# Side-chain changes in a minibinder against a Sphingomonas PAS domain protein

A methionine on a strand of the target, a PAS domain-containing protein from Sphingomonas, lay at the centre of the site. The 63-residue minibinder met it with both a helix and a strand. No binder here was made or assayed; all structures and binding effects were predicted.

Target sequence: MFSPDSLPLEFSWSLAERDARLASWPQDSGAIGGRWAFDLITGRMMWERGVYDLFGFEPETQLTRRSAVECYAGESRTAMEQLRAHAIANRRGFTLDVEIAPANGAPNRWMRLIAAPLCARGRAVRLEGVKFEVSPLHRPLRPPR

Starting binder: MTEEEIALSRSFFLFALKGKIPEEEAARVFREILENNSDLEELVRKTERYLKERLNIYFQNDR

Co-folded model of the target and the binder:
Amino acid sequence: MFSPDSLPLEFSWSLAERDARLASWPQDSGAIGGRWAFDLITGRMMWERGVYDLFGFEPETQLTRRSAVECYAGESRTAMEQLRAHAIANRRGFTLDVEIAPANGAPNRWMRLIAAPLCARGRAVRLEGVKFEVSPLHRPLRPPR
Amino acid sequence: MTEEEIALSRSFFLFALKGKIPEEEAARVFREILENNSDLEELVRKTERYLKERLNIYFQNDR
Repeated sequence: MFSPDSLPLEFSWSLAERDARLASWPQDSGAIGGRWAFDLITGRMMWERGVYDLFGFEPETQLTRRSAVECYAGESRTAMEQLRAHAIANRRGFTLDVEIAPANGAPNRWMRLIAAPLCARGRAVRLEGVKFEVSPLHRPLRPPR
Repeated sequence: MTEEEIALSRSFFLFALKGKIPEEEAARVFREILENNSDLEELVRKTERYLKERLNIYFQNDR
């Protein structure tokens, strides 16, 4: 198993950019999406309705983080998990375009995942961000190898 | 409840409301919920109820 830092640096950013990055979701474009958060201490998850729509889950369906991660296509899942782990450990944000297979059987779509840790006492205690569809507008580049 | 728990709950509430209502109003609503609830579970439950009922924001893995 490799554990290089080069992938996280290319797709990660300083938390000083948090507000600009989180505001970059083009809500007026009609793209499906929303805000999300994950409490790293308790495992609690918050999704706006648009995120349920994006993943093809009914609102108020009981979900875990694993349920959501299972919707990620294999290479996207691996890249996301690497960036997530690095972001938590190093207190950095990240942006990654990922391919997902919605749980309701809708066609696969590309989603932009923007994530940043909230830190207390120098530790990441929550991830928060936005998720929105980018399929019609992007040919996402694969993460560098 | 500790000061840290209150602060984290407040920041979570404000994050969920960002851009949906004025920040001054959000702070006022959170203060009212905090004043009427005596423990963390009740504060969290009332906060989540407000977000769900008013703004269609949903939570998972509650205790």

That methionine, target M46, was surrounded by the target's charged R35, R44, E48 and R126. Each step changed the binder's working design, the best one up to that point.

## Step 1: K18R and Y58F

Binder loop residue K18 formed a salt bridge with target D19 and a backbone hydrogen bond to R35. Binder Y58, on the strand, paired with the backbone of target W47 and lay against Y52, P59 and E60.

The variant was predicted to be affinity-neutral and was not kept. Arginine preserved both lysine interactions, while phenylalanine held the pairing and traded target E60 for R49. The tyrosine hydroxyl seemed dispensable.

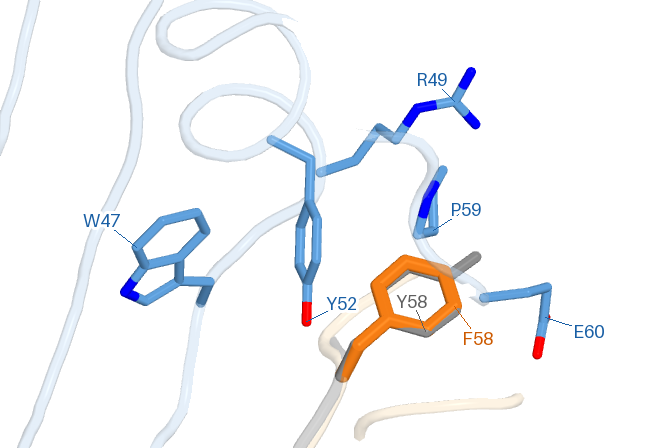
Y58F, with the old side chain gray, the new one orange, and target W47, R49, Y52, P59 and E60 blue. In every panel, a dashed line is a polar contact in that particular model; the discussion ignores those that don't recur across predictions.

## Step 2: K18W and Y58S

The same lysine, beside target D19 and R35, became bulky, and the tyrosine against target Y52 and P59 became small.

With these changes, predicted binding weakened, and both were dropped. The binder could not be placed reliably. Losing the ring at 58 was a plausible cause, but could not be separated from the tryptophan's effect.

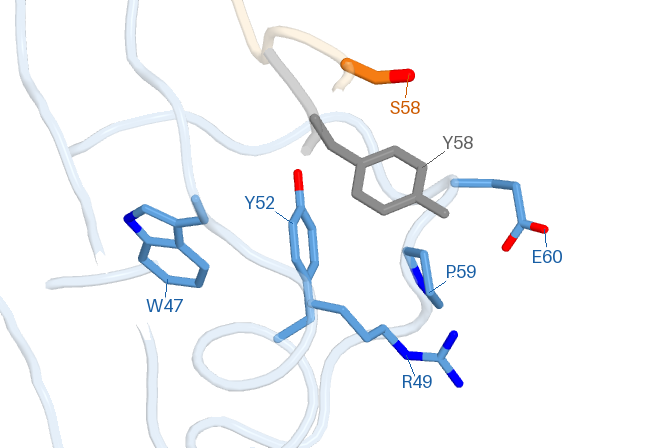
Y58S beside target W47, Y52 and P59.

## Step 3: F12L

F12, on the binder's first helix, rested on target A37, M46 and R126.

Relative to the working design, F12L strengthened the modelled association and was carried forward. Leucine contacted target R44 and R126, and binder L8 gained target I41 and V125, although binder K18 lost its salt bridge. The smaller side chain may have let the helix settle better.

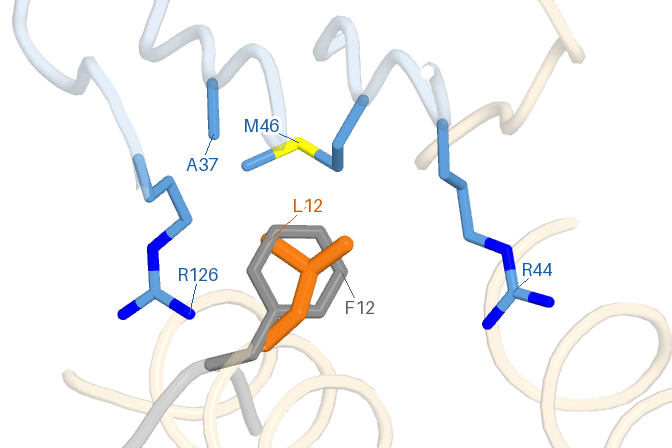
F12L among target A37, R44, M46 and R126.

## Step 4: Y58E

Binder Y58 now lay against target R49, Y52 and P59, still paired with W47.

Per the model, Y58E probably impaired recognition of the target, so tyrosine stayed. Glutamate kept the backbone pairing and touched target Y52 and P59, but not R49. A carboxylate likely suited those two rings less well than an aromatic side chain did.

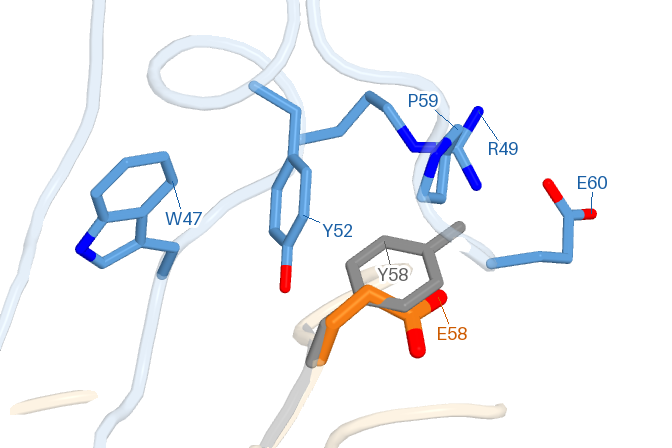
Y58E near target R49, Y52 and P59.

## Step 5: E4I, A16M and D62E

In the binder's first helix, E4 had no steady partner and A16 made a backbone hydrogen bond to target R35. In its tail, D62 touched target F38 and T64 and bonded to the backbones of G43 and R65.

The computed outcome was a more stable complex, and all three changes were adopted. I4 reached target R121 and M16 reached target R35, while E62 had no lasting contact. New packing along the helix may have outweighed the loosened tail, though no single change could be credited.

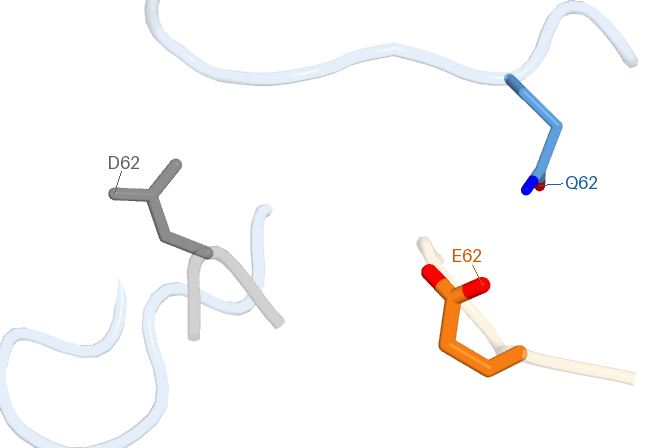
D62E near target Q62, with the old binder laid onto the new pose.

## Step 6: K18W, E48Q and Y58L

Binder K18 bonded through its backbone to target R35. Binder E48, on the third helix, formed a salt bridge with target R44, and binder Y58 covered target Y52, P59 and E60.

This variant was predicted to be strongly affinity-reducing and was discarded. No dependable pose emerged. Removing a charge pair and the ring at 58 could both have hurt, as could the tryptophan.

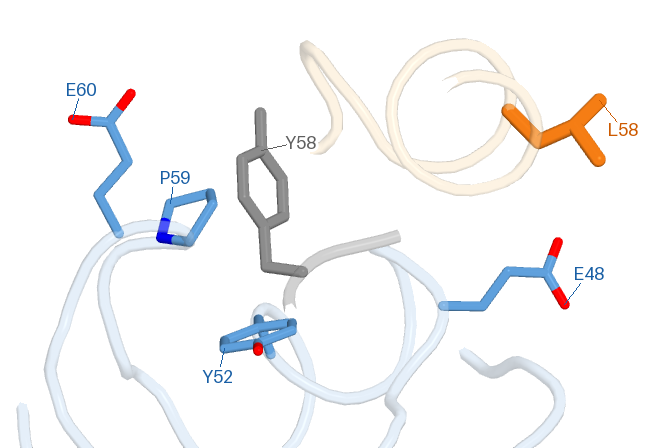
Y58L laid onto the earlier pose, near target Y52, P59 and E60.

## Step 7: I4E, K18E and E48Y

Binder I4, K18 and E48 engaged target R121, R35 and R44, respectively.

With these changes, modelled binding weakened sharply, and none was retained. The complex was too uncertain for contacts to explain the loss. As in step 6, the acid facing target R44 had been removed, but again not alone.

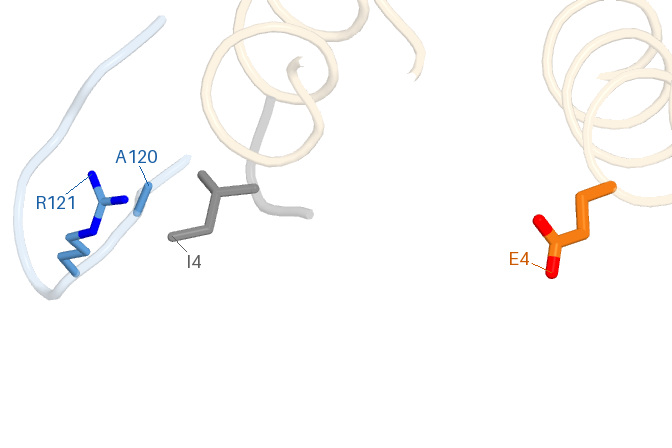
I4E laid onto the earlier pose, beside target A120 and R121.

## Step 8: M16A and V44R

Binder M16 leaned on target R35, while V44, on the binder's third helix, had no consistent contact.

Relative to the working design, the pair strengthened the predicted association and was kept. The restored A16 touched target M46, as did binder F15, and binder N56 paired with the backbone of target R49. The new binder R44 lay against target R44 despite their like charges. Closer seating around the methionine may have offset that repulsion, but neither change was tested alone.

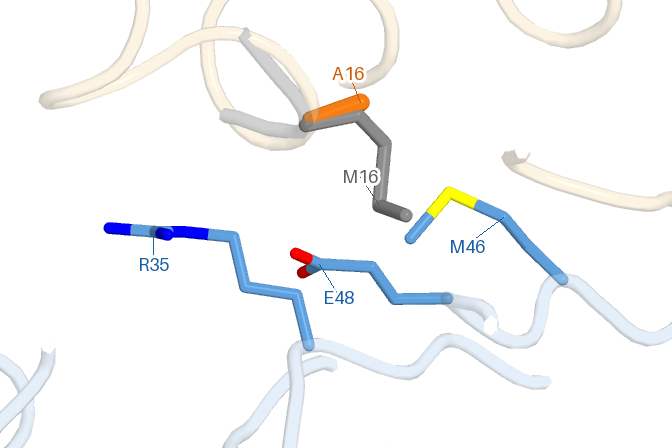
M16A with target R35, M46 and E48.

## Step 9: F59L

F59, on the binder's strand, sat against target M46.

Per the model, F59L probably impaired recognition severely, and it was rejected. Leucine still reached target M46 and also touched R44, but the first helix's contacts shifted, with I4 losing target R121. The broad ring may have been needed to seat helix and strand together.

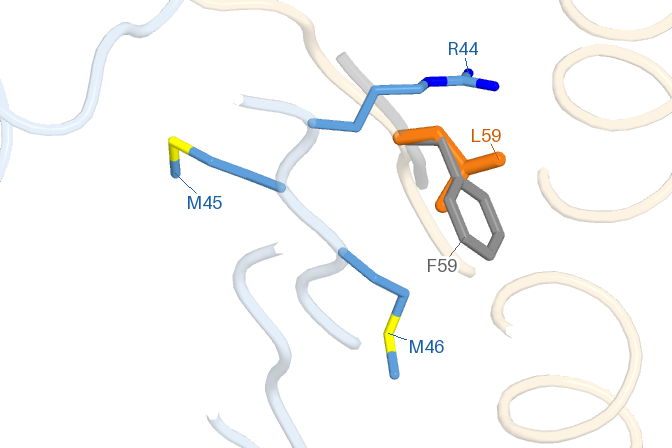
F59L against target R44, M45 and M46.

## Step 10: K18A

Binder K18 held target R35 through a backbone hydrogen bond only.

The predicted outcome was a much less stable complex, so lysine remained. Alanine only grazed target R35, and binder A16 lost target M46. Since alanine has the same backbone groups, the missing bond suggested a shifted loop.

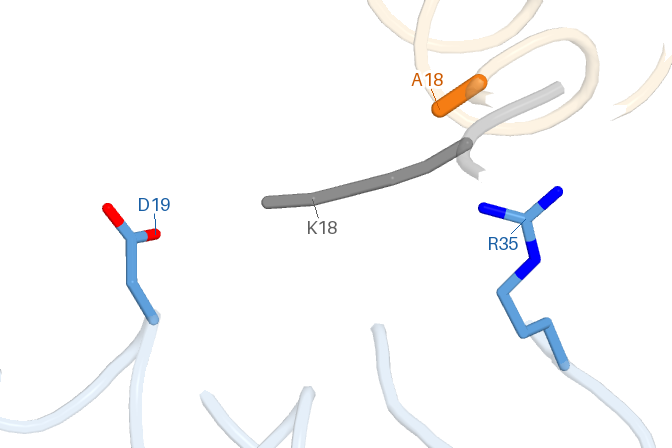
K18A near target D19 and R35.

## Step 11: L8Y, E48W and N56K

Binder L8 touched target V125 and bonded through its backbone to R126. Binder E48 bridged to target R44, and binder N56 paired with target R49.

The variant was computed to be strongly affinity-reducing and was set aside. Its placement was unreliable, so crowding by the larger rings and loss of the salt bridge remained conjectures.

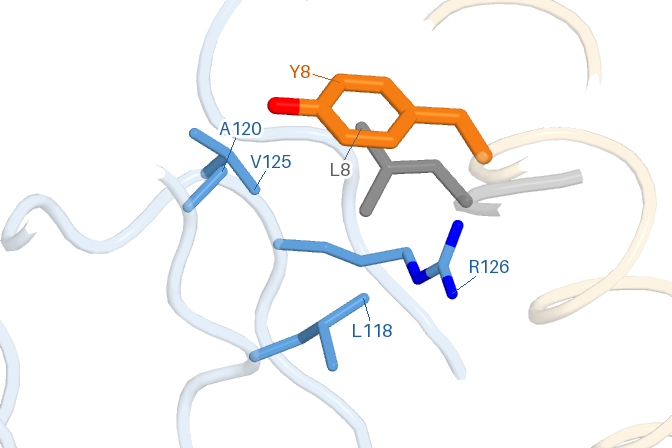
L8Y beside target L118, V125 and R126.

## Step 12: I57P

I57, at the start of the binder's strand, contacted target M46 and E48.

With I57P, expected binding fell steeply, and isoleucine stayed. The model found no convincing arrangement. Proline lacks an amide hydrogen and restricts the backbone, so it probably distorted the pairing strand.

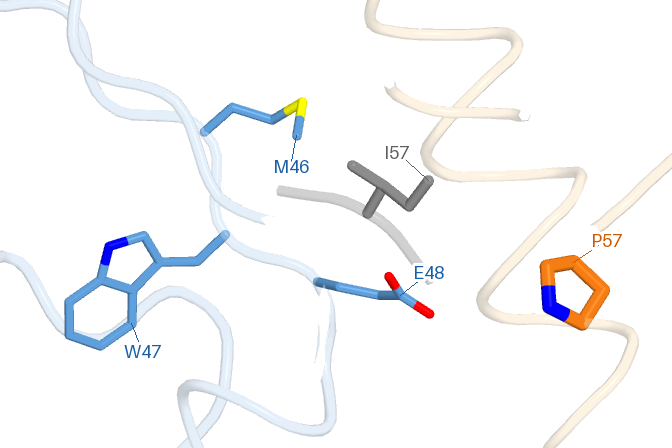
I57P laid onto the earlier pose, beside target M46, W47 and E48.

## Step 13: E62D

In the working design, binder E62 now touched target F38, G43 and T64 and paired with the G43 backbone.

Relative to that design, E62D strengthened the computed association and was carried forward. Aspartate, the starting residue, kept those contacts and added a hydrogen bond to the backbone of target R65. Binder F59 and N61 also gained packing against target R44. The shorter side chain likely placed its carboxylate better, suggesting that step 5 had gained despite D62E.

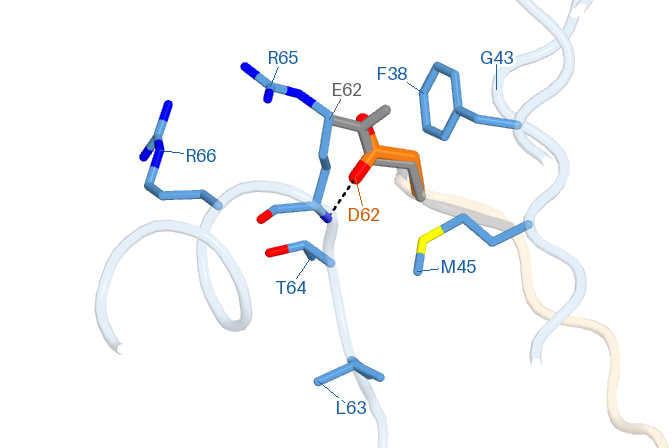
E62D among target F38, G43, T64 and R65.

## Step 14: F59E

Binder F59 lay across target R44 and M46.

Per the model, F59E probably damaged recognition badly, and it was dropped. No trustworthy pose was obtained. Taken with F59L, this suggested that the position needed a large hydrophobic ring, for which a possible charge pair with target R44 was no substitute.

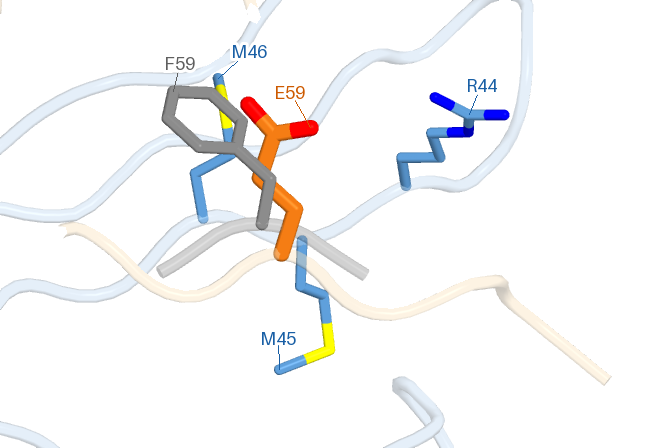
F59E beside target R44, M45 and M46.

## Step 15: K18G

Binder K18 still offered only its backbone bond to target R35.

The predicted outcome was a complex of about the same stability, and the working design stood. Glycine kept the bond, as arginine had and alanine had not. Backbone placement therefore seemed to matter more than charge, though the contacts did not explain why alanine differed.

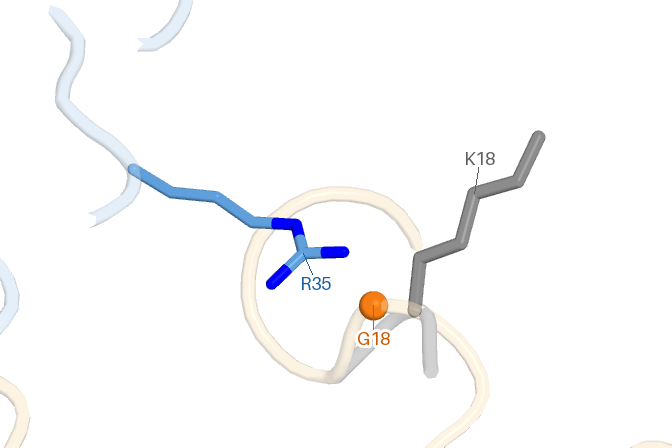
K18G next to target R35.

## Step 16: K52S, Q60F and N61D

Binder K52, on the third helix, formed a salt bridge with target E60. Binder Q60 paired with target M45 and hydrogen-bonded to Y52 and the T61 and L63 backbones, while binder N61 bonded to target R44.

The variant was modelled as affinity-neutral and was not adopted. S52 lost contact, F60 kept the pairing and nestled among target M45, W47, Y52 and L63, and D61 formed a salt bridge with target R44. Gains and losses may have cancelled.

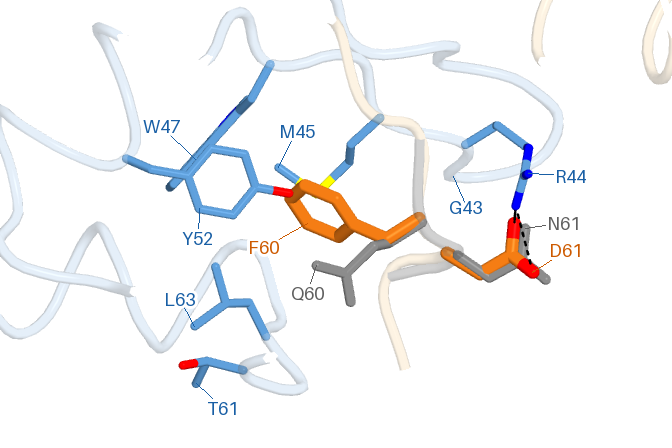
Q60F and N61D with target R44, M45, W47, Y52 and L63.

## Step 17: L8Y and D62P

Binder L8 rested on target L118 and V125, and binder D62 tied the tail to target F38, G43, T64 and R65.

With this pair, predicted binding weakened greatly, and neither was kept. Y8 hydrogen-bonded to target D39 and retained V125 but lost L118, while P62 merely brushed target R44. The released tail was a likely cause, although tyrosine could have contributed.

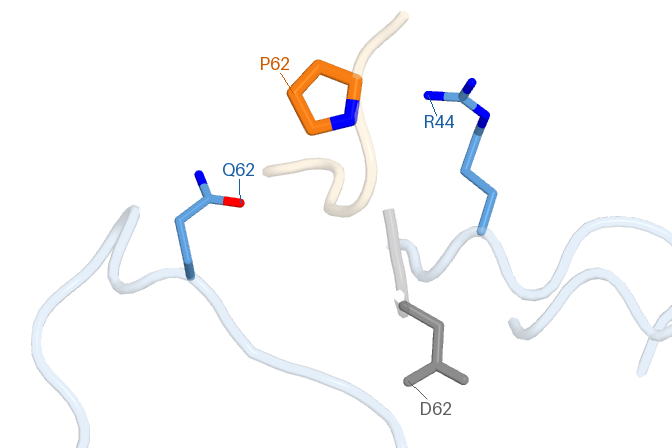
D62P near target R44 and Q62, with the old binder laid onto the new pose.

## The resulting design

The best design came from step 13 and was predicted to bind far better than the start. It carried E4I, F12L and V44R, with positions 16 and 62 back at their starting residues.

Final binder: MTEIEIALSRSLFLFALKGKIPEEEAARVFREILENNSDLEELRRKTERYLKERLNIYFQNDR

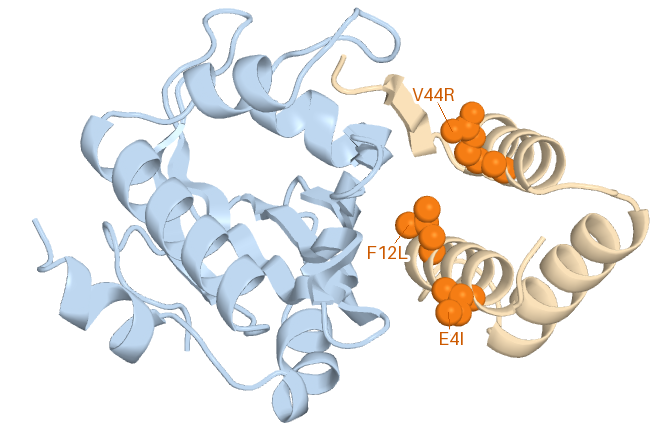
The final complex, with the target pale blue, the binder pale orange, and side chains differing from the start as orange spheres.

## What this target wants

The predictions favored a binder segment, positions 56 to 62, paired with the backbones of target R49, W47, M45 and G43. Along it, they preferred I57 and F59 against target M46, an aromatic ring at 58 against target Y52 and P59, and aspartate at 62 reaching target R65. Position 60 accepted glutamine or, alongside other changes, phenylalanine.

On the binder's first helix, they favored leucine over phenylalanine at 12, within a nonpolar face of I4, L8, F15 and A16, followed by a loop whose backbone held target R35. Every variant lacking binder E48, the partner of target R44, fared much worse, though each carried other changes; the same was true of those with tyrosine at 8. The clearest things to avoid were proline at 57, glutamate at 58, leucine or glutamate at 59, and alanine at 18.